The target was the histone acetyltransferase Rv0428c-like SH3 domain-containing protein from Actinomycetota.

Target sequence: MNQGLEATFSALIGKRVTIRLHEPEGGFRDIVGHLESPITLRNRHGKLIEFSHDEIALWKEVVEIK

Starting antibody Fv, numbered sequentially along each chain: VH: QVQLVQSGAEVKKPGSSVKVSCKASGGTVNDVILHWVRQAPGQGLEWMGEIRPTEDYIDYNQRFKGRVTITADESTSTAYMELSSLRSEDTAVYYCARPPQGKSETGLAIWGQGTLVTVSS VL: DIVMTQTPLSLSVTPGQPASISCRSSQSLKDFKGVDLLHWYLQKPGQSPQLLIYEASKRASGVPDRFSGSGSGTDFTLKISRVEAEDVGVYYCMQGVDFPLTFGQGTKLEIK

Co-folded model of the target and the binder:
Amino acid sequence: MNQGLEATFSALIGKRVTIRLHEPEGGFRDIVGHLESPITLRNRHGKLIEFSHDEIALWKEVVEIK
Amino acid sequence: QVQLVQSGAEVKKPGSSVKVSCKASGGTVNDVILHWVRQAPGQGLEWMGEIRPTEDYIDYNQRFKGRVTITADESTSTAYMELSSLRSEDTAVYYCARPPQGKSETGLAIWGQGTLVTVSS
Amino acid sequence: DIVMTQTPLSLSVTPGQPASISCRSSQSLKDFKGVDLLHWYLQKPGQSPQLLIYEASKRASGVPDRFSGSGSGTDFTLKISRVEAEDVGVYYCMQGVDFPLTFGQGTKLEIK
């Protein structure tokens, strides 16, 4: 568990993030949505996605300029 | 396997706009990340931006953000890149590219054939 | 922006001899799990780029085993064990770790 991301993601609750996760079989999957907790985000389809900090390869906050 | 087929070459005047299309066959554009990369004559490769249509997510290289618009049309499996306020320096081959279908691999395994855009007076 | 520096910029090789191309990045290309997000492409004359190596050392589907990649962090190498005429073109490295994604300036490989 990456304890630094717990505090970081807690501070970003409500913000939109993109997270790249390592897959067990190799390769990656990406999830995008608004953080609702340090380990969950809600995507544009309304699905709540749970993720493990140990699987995170990369992440960033998505800043949208309208 | 997905193929990416791009629109044909264009000749444009300075100050105008160009819109290049990239059509996916054998799959859809809306279920993977799609990138745009350009190459000026005799020059290297330059990343312009990416789109993830199903996530309503677009990221632009800031060098182009004020002039480039990337969109996708799910009904036709086609993505578009529009570059406005064209200058002679925008003469280049424009490519669309993506990772393999099914997973977000980090390498761009699938490339369109390229679209030459020539900007001249 | 992560700057990607390739050396040499031009390489002339006798067929059957090895070739080696270096790529150096201004920042580490490792993700949080230590995977190097460095990719190599070949652009043959008149063609679109094609992926050769991804994640520093993994060969893309259909790429001959005479191509190999090595390195980690900021220093990477592409090797061709025996250059063939069909290997002519420009080789590019690309980083996938931080936006904007960036390429090296290219290495032109020629047969002498």
């Amino acid at each position: 568990m990456n304890q630094g991301l717990e505090a970081t993601f807690s501070a970003l609750i409500g913000k939109r993030v993109t997270i790249r996760l390592h897959e067990p079989e190799g390769g990656f999957r990406d999830i995008v949505g608004h953080l609702e907790s340090p380990i969950t985000l809600r995507n544009r389809h309304g699905k709540l996605i749970e993720f493990s900090h140990d699987e995170i390869a990369l992440w960033k906050e998505v800043v949208e300029i309208k | 396997q997905v193929q990416l087929v791009q629109s044909g070459a264009e000749v444009k005047k300075p100050g105008s706009s160009v819109k290049v299309s990239c059509k996916a066959s054998g799959g859809t554009v809306n279920d993977v990340i799609l990138h745009w990369v350009r190459q000026a004559p005799g020059q290297g490769l330059e990343w312009m931006g990416e789109i993830r249509p199903t996530e309503d997510y677009i990221d632009y290289n800031q060098r182009f953000k004020g002039r480039v618009t990337i969109t996708a049309d799910e009904s036709t499996s086609t993505a578009y890149m529009e570059l406005s306020s064209l200058r002679s320096e925008d003469t280049a081959v424009y490519y669309c590219a993506r990772p393999p279908q099914g997973k977000s691999e980090t390498g761009l395994a699938i490339w369109g054939q390229g679209t030459l855009v020539t900007v001249s007076s | 922006d992560i700057v990607m520096t390739q050396t040499p910029l031009s390489l002339s090789v006798t067929p059957g001899q090895p070739a080696s191309i270096s790529c150096r990045s201004s920042q580490s290309l490792k993700d949080f799990k230590g995977v190097d997000l460095l990719h190599w492409y070949l652009q043959k004359p008149g063609q679109s780029p094609q992926l050769l190596i991804y994640e520093a050392s993994k060969r893309a589907s259909g790429v001959p085993d005479r191509f190999s990649g090595s390195g980690s962090g900021t220093d990477f190498t592409l090797k061709i064990s025996r250059v063939e005429a069909e290997d002519v073109g420009v080789y590019y490295c690309m980083q996938g770790v931080d936006f904007p994604l960036t390429f090296g300036q290219g290495t032109k490989l020629e047969i002498k």

Every structure and binding outcome described here was computed, and nothing was measured.

The first variant, heavy S104Y in CDR-H3, left predicted affinity about the same. Serine had only grazed target Phe28, and tyrosine did little more, brushing target Gly27 and Phe28. The added ring apparently found no surface to settle against, and the starting design remained the parent sequence.

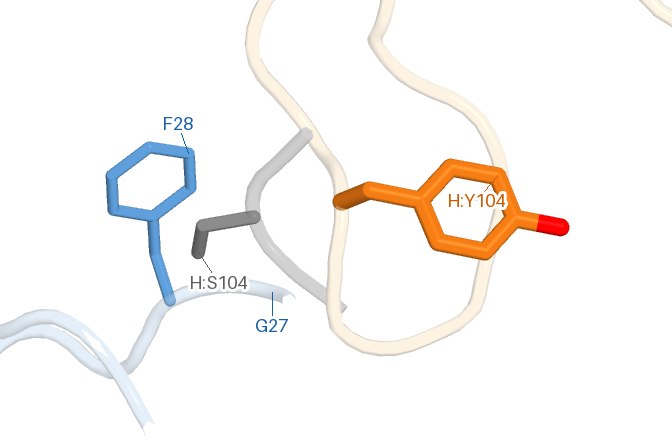
Heavy S104Y near target Gly27 and Phe28, with the old binder laid onto the new pose, the old side chain gray, the new one orange and target residues blue. Throughout, dashed lines are the polar contacts of just the one model drawn; only those that persist from model to model count as bonds in the text.

Heavy P99R, also in CDR-H3, increased predicted affinity greatly. Proline had made no consistent contact, whereas arginine reached the ring of target Phe28, although this brought its charge close to target Arg20. Elsewhere, heavy Ile33 met target Asp30, heavy Thr106 met target Gly27, and heavy Thr54 gained a backbone hydrogen bond to target His45, while heavy Arg52 lost its salt bridge to target Asp30. The long side chain and the broader fit around it probably outweighed any repulsion. This variant became the parent sequence.

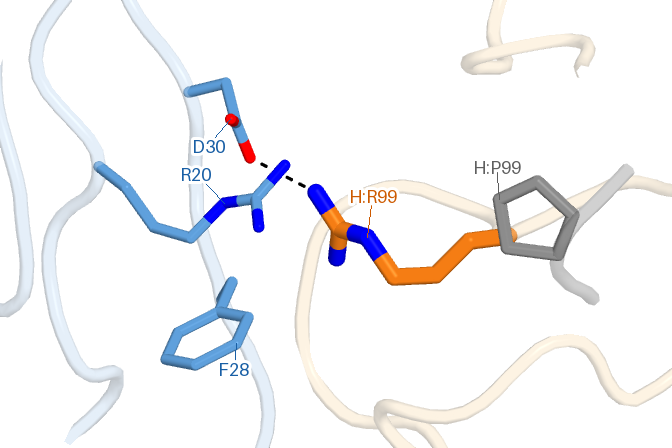
Heavy P99R with target Arg20, Phe28 and Asp30.

With light V97W in CDR-L3, predicted affinity was lower. Valine had scarcely reached target Leu58, and tryptophan rested against it, so the contacts alone did not explain the loss. The bulky ring may have been hard for the loop to accommodate. Valine was kept.

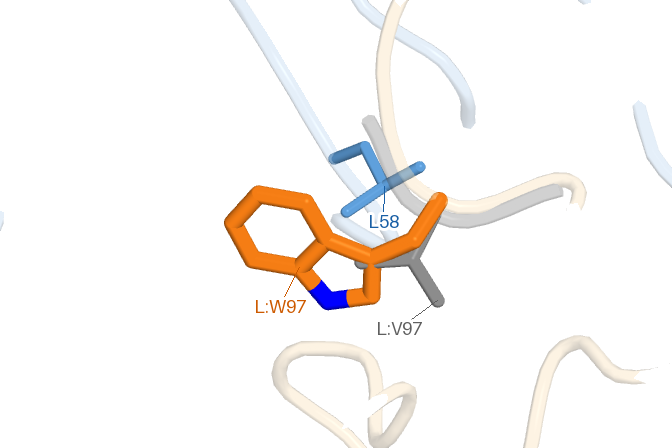
Light V97W beside target Leu58.

Light F32T in CDR-L1 was expected to reduce affinity sharply. Phenylalanine had lain against a hydrophobic patch of target Leu5, Ile56, Ala57 and Trp59, with its backbone hydrogen-bonded to that of Ala57. The threonine variant could not be placed reliably on the target, so its contacts were unknown. A short, polar, branched side chain was probably a poor partner for this patch, and the mutation was dropped.

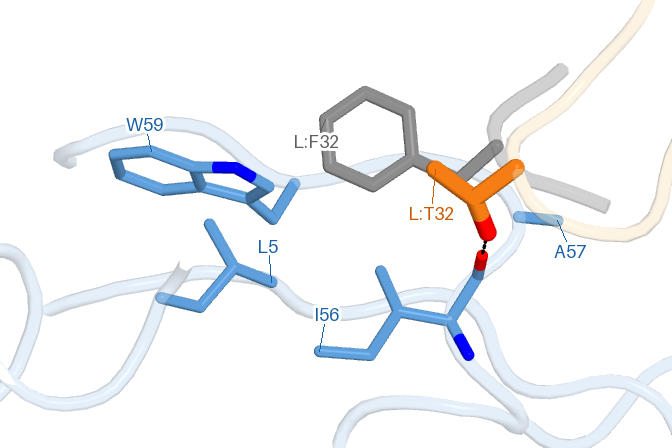
Light F32T with target Leu5, Ile56, Ala57 and Trp59.

Heavy Y57F+R99K, spanning CDR-H2 and CDR-H3, came out far behind in the prediction. In the parent sequence, heavy Tyr57 covered target Thr18, Val32 and Val62, and heavy Arg99 lay against target Phe28. Both mutations were conservative, one removing a hydroxyl and the other exchanging a flat guanidinium group for an amine, yet together they gave no trustworthy model of the complex. The loss could not be assigned to either alone, and neither was kept.

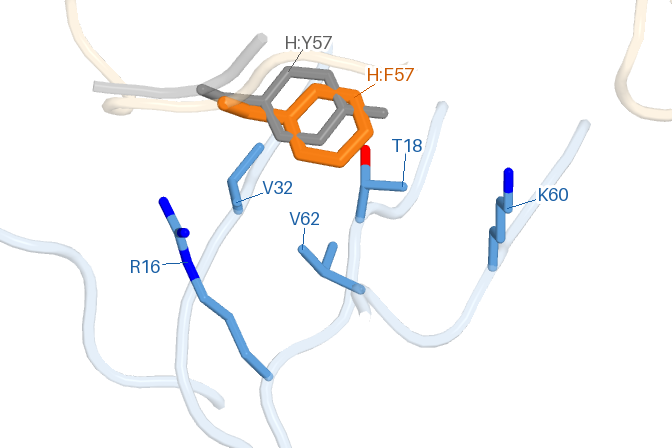
Heavy Y57F with target Arg16, Thr18, Val32, Lys60 and Val62.

Light D31T in CDR-L1 decreased predicted affinity. Threonine preserved the hydrogen bond to target His22 and the packing against His22 and Ala57, but lost aspartate's contact with target Leu58. Next door, light Phe32 lost target Ile56 and Trp59, along with its backbone bond to Ala57. New contacts from heavy Ser104 to target Gly26 and from light Phe99 to target Leu58 did not compensate. Aspartate, which seemed to help seat this loop, stayed.

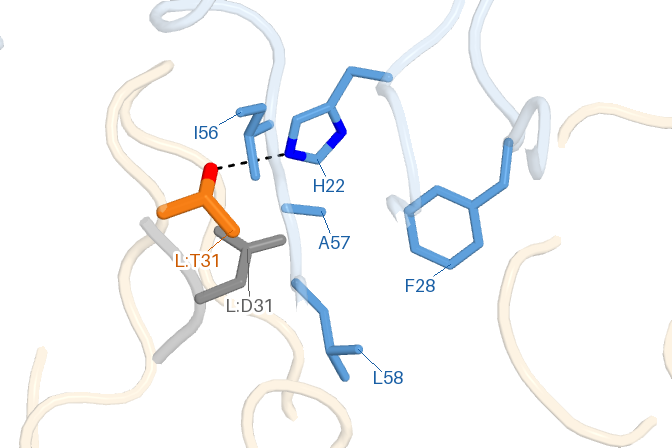
Light D31T with target His22, Phe28, Ile56, Ala57 and Leu58.

Heavy Y57L made little difference to predicted affinity. Leucine still covered target Val32 and Val62 but no longer reached Thr18. Heavy Ile33 and Arg52 also lost their packing against target Asp30, and heavy Thr54 lost its bond to target His45. These losses appeared tolerable, but the variant offered no advantage and was not carried forward.

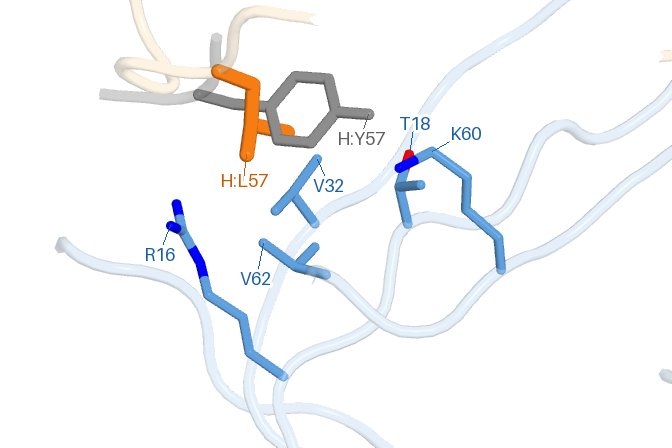
Heavy Y57L with target Arg16, Thr18, Val32, Lys60 and Val62.

Heavy T54S in CDR-H2 finished about level with the parent sequence in the prediction. Threonine had made a backbone hydrogen bond to target His45, and serine bonded to both Arg44 and His45. Because these bonds involved the main chain, the missing methyl group plausibly mattered little. Threonine was retained.

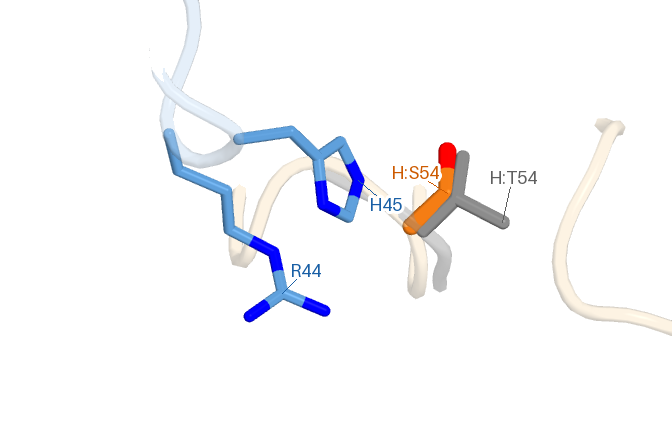
Heavy T54S beside target Arg44 and His45.

For heavy Y57A, predicted affinity was essentially unchanged. Alanine touched only target Val32, and the binder shifted on the target. Heavy Thr54 lost its bond to target His45, and heavy Asp56 let go of target Arg16 and Arg44. In exchange, heavy Glu50 formed a salt bridge with target Arg20, heavy Ser104 met target Gly26, and light Phe32 gained a backbone bond to target Ile56.

This rearrangement may have offset the missing ring, and tyrosine stayed in the parent sequence. Tolerance of both leucine and alanine here suggested that R99K had been the costly part of heavy Y57F+R99K, though that mutation was not tested alone.

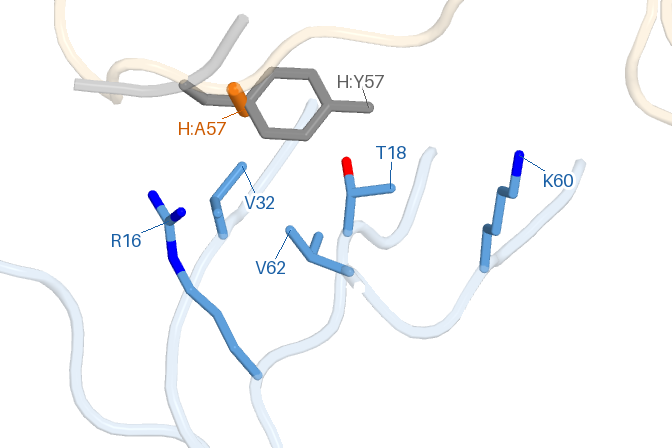
Heavy Y57A with target Arg16, Thr18, Val32, Lys60 and Val62.

Heavy G102N in CDR-H3 was expected neither to enhance nor to reduce affinity. Neither glycine nor asparagine made lasting contact with the target, so the new amide apparently had no partner there. The parent sequence stood.

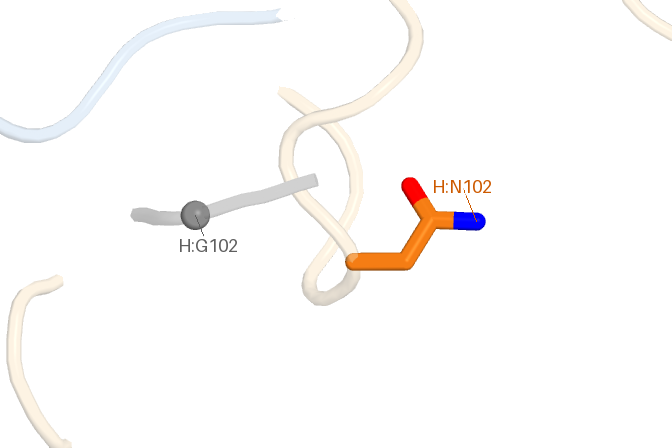
Heavy G102N, with the old binder laid onto the new pose and no target residue close enough to draw.

With heavy S104K, predicted affinity was higher. Where serine had only skimmed target Gly26 and Gly27, lysine lay along Glu25 and Gly26, although heavy Arg52 lost its packing against target Asp30. A flexible, positively charged side chain probably suited this acidic loop better than serine or tyrosine had, even though no salt bridge was seen. The mutation joined heavy P99R in the parent sequence.

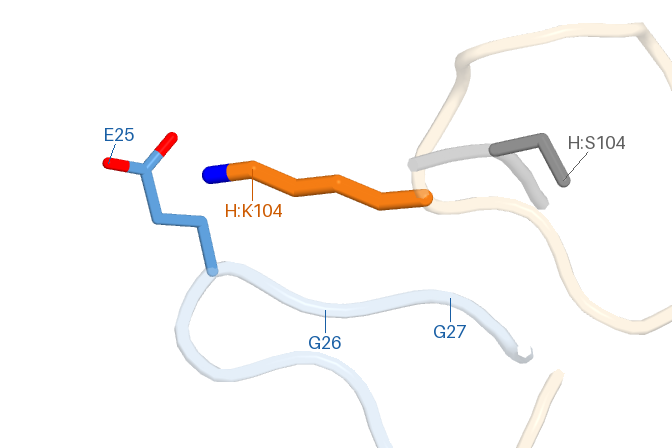
Heavy S104K with target Glu25, Gly26 and Gly27.

Heavy D56F in CDR-H2 left predicted affinity roughly where it was. Phenylalanine kept aspartate's contact with target Arg44 but lost the backbone hydrogen bond to target Arg16. An aromatic ring can lie favorably against arginine, which may have balanced the loss of the bond and the negative charge. The mutation was not adopted.

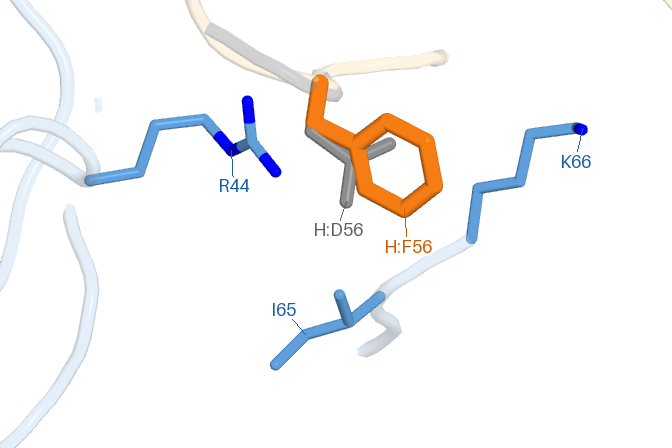
Heavy D56F with target Arg44, Ile65 and Lys66.

Heavy R99V came out behind in the prediction. In the current parent sequence, heavy Arg99 both leaned on target Phe28 and formed a salt bridge with target Asp30, whereas valine held no stable contact. Heavy Arg52 moved its hydrogen bond from target Thr18 to the backbone of Asp30, and light Asp31 lost its packing against target His22. Relieving the crowding of positive charges near target Arg20 apparently did not repay the loss of arginine's reach, so arginine stayed.

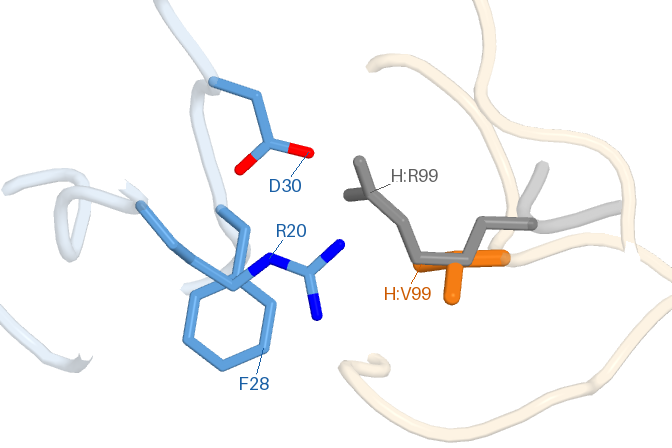
Heavy R99V with target Arg20, Phe28 and Asp30.

Heavy R99L+K104Q decreased predicted affinity steeply. Heavy Leu99 only brushed target Arg20 and Phe28 and could not pair with Asp30. Heavy Gln104 traded lysine's contacts with target Glu25 and Gly26 for a main-chain bond to Gly27. Among other changes, heavy Glu50 gained a salt bridge to target Arg20 and heavy Thr54 lost its bond to target His45. Removing both positive charges near acidic target residues was a plausible cause, but the share of each mutation was unresolved. Both were discarded.

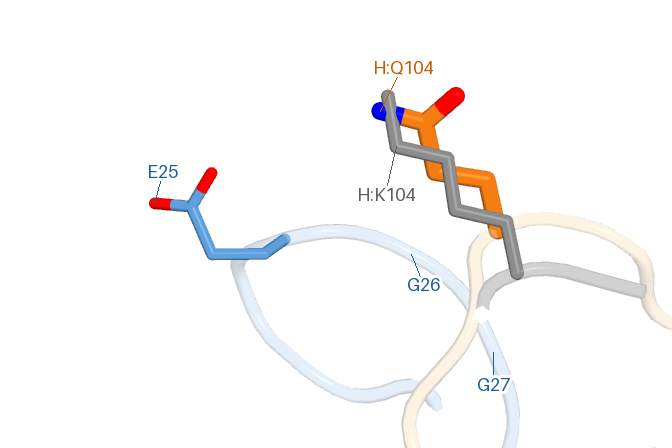
Heavy K104Q with target Glu25, Gly26 and Gly27.

Light F32L+F99W, in CDR-L1 and CDR-L3, was expected to enhance affinity. Light Leu32 gave up target Leu5 and Trp59 but held on to Ile56, Ala57 and the backbone bond to Ala57. Light Trp99 kept phenylalanine's contact with target Lys60 and extended to Leu58. On the heavy chain, Glu55 gained a hydrogen bond to target Asn43, and Arg52 exchanged its bond to target Thr18 for packing against Asp30 and a bond to its backbone.

The larger ring may have covered the target strand more fully while leucine preserved enough hydrophobic contact, but neither mutation could be credited alone. Both entered the parent sequence.

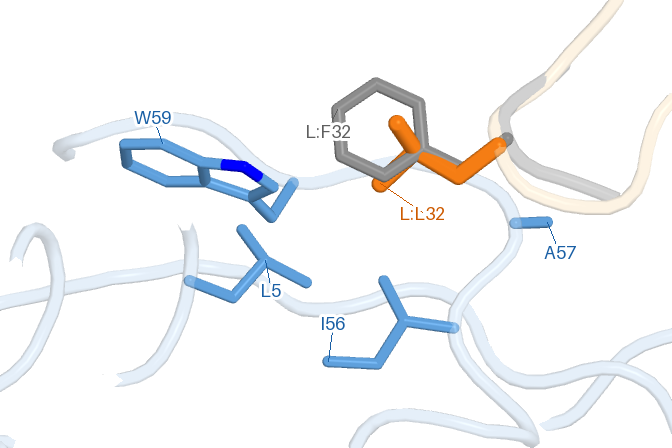
Light F32L with target Leu5, Ile56, Ala57 and Trp59.

When light D31T was made in this parent sequence, predicted affinity was much lower. Threonine again kept target His22 and Ala57 and lost Leu58. This time light Leu32 gained contact with target Leu5, while heavy Glu55 lost its hold on target Asn43 and the backbone of Arg44. The indirect changes differed between the two backgrounds, but the shared loss suggested that aspartate fitted beside target Leu58 better than branched threonine did. Aspartate was retained.

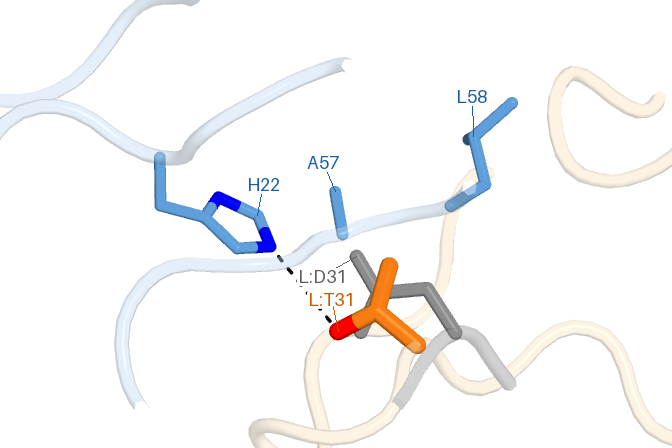
Light D31T with target His22, Ala57 and Leu58.

The best design overall carried heavy P99R+S104K and light F32L+F99W. Its predicted affinity was far higher than that of the starting design, and its interface was modelled with confidence.

Final sequence: VH: QVQLVQSGAEVKKPGSSVKVSCKASGGTVNDVILHWVRQAPGQGLEWMGEIRPTEDYIDYNQRFKGRVTITADESTSTAYMELSSLRSEDTAVYYCARRPQGKKETGLAIWGQGTLVTVSS VL: DIVMTQTPLSLSVTPGQPASISCRSSQSLKDLKGVDLLHWYLQKPGQSPQLLIYEASKRASGVPDRFSGSGSGTDFTLKISRVEAEDVGVYYCMQGVDWPLTFGQGTKLEIK

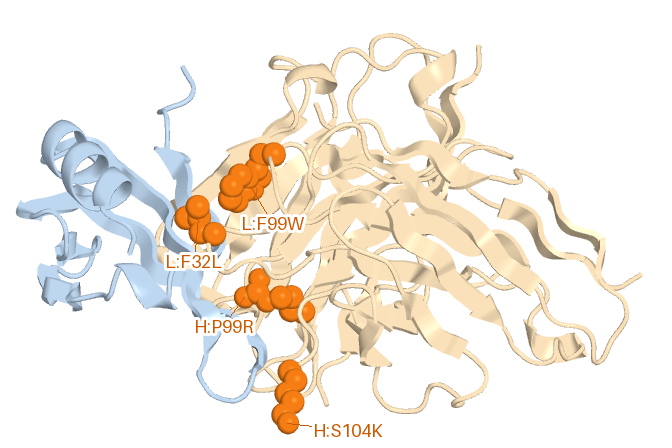
The whole final complex, with the target pale blue, the binder pale orange and the side chains that differ from the start as orange spheres.

Against this target, the predictions favored long, positively charged side chains in CDR-H3: arginine at heavy 99 to reach target Phe28 and Asp30, and lysine at heavy 104 beside target Glu25. On the light chain they favored Asp31 against target His22, Ala57 and Leu58, and a hydrophobic residue at 32 that kept the backbone bond to target Ala57. The preferred combination paired light Leu32 with light Trp99, which covered target Leu58 and Lys60.

CDR-H2 supplied much of the remaining interface, with heavy Arg52 at target Asp30, heavy Glu55 at target Arg16 and Asn43, and heavy Asp59 paired with target Lys60, although these binder residues were never varied. Heavy positions 54, 56, 57 and 102 accepted the single mutations tried without clear predicted gain or loss. The predictions argued against proline or valine at heavy 99, and probably leucine and lysine there too, as well as threonine at light 31 or 32 and tryptophan at light 97.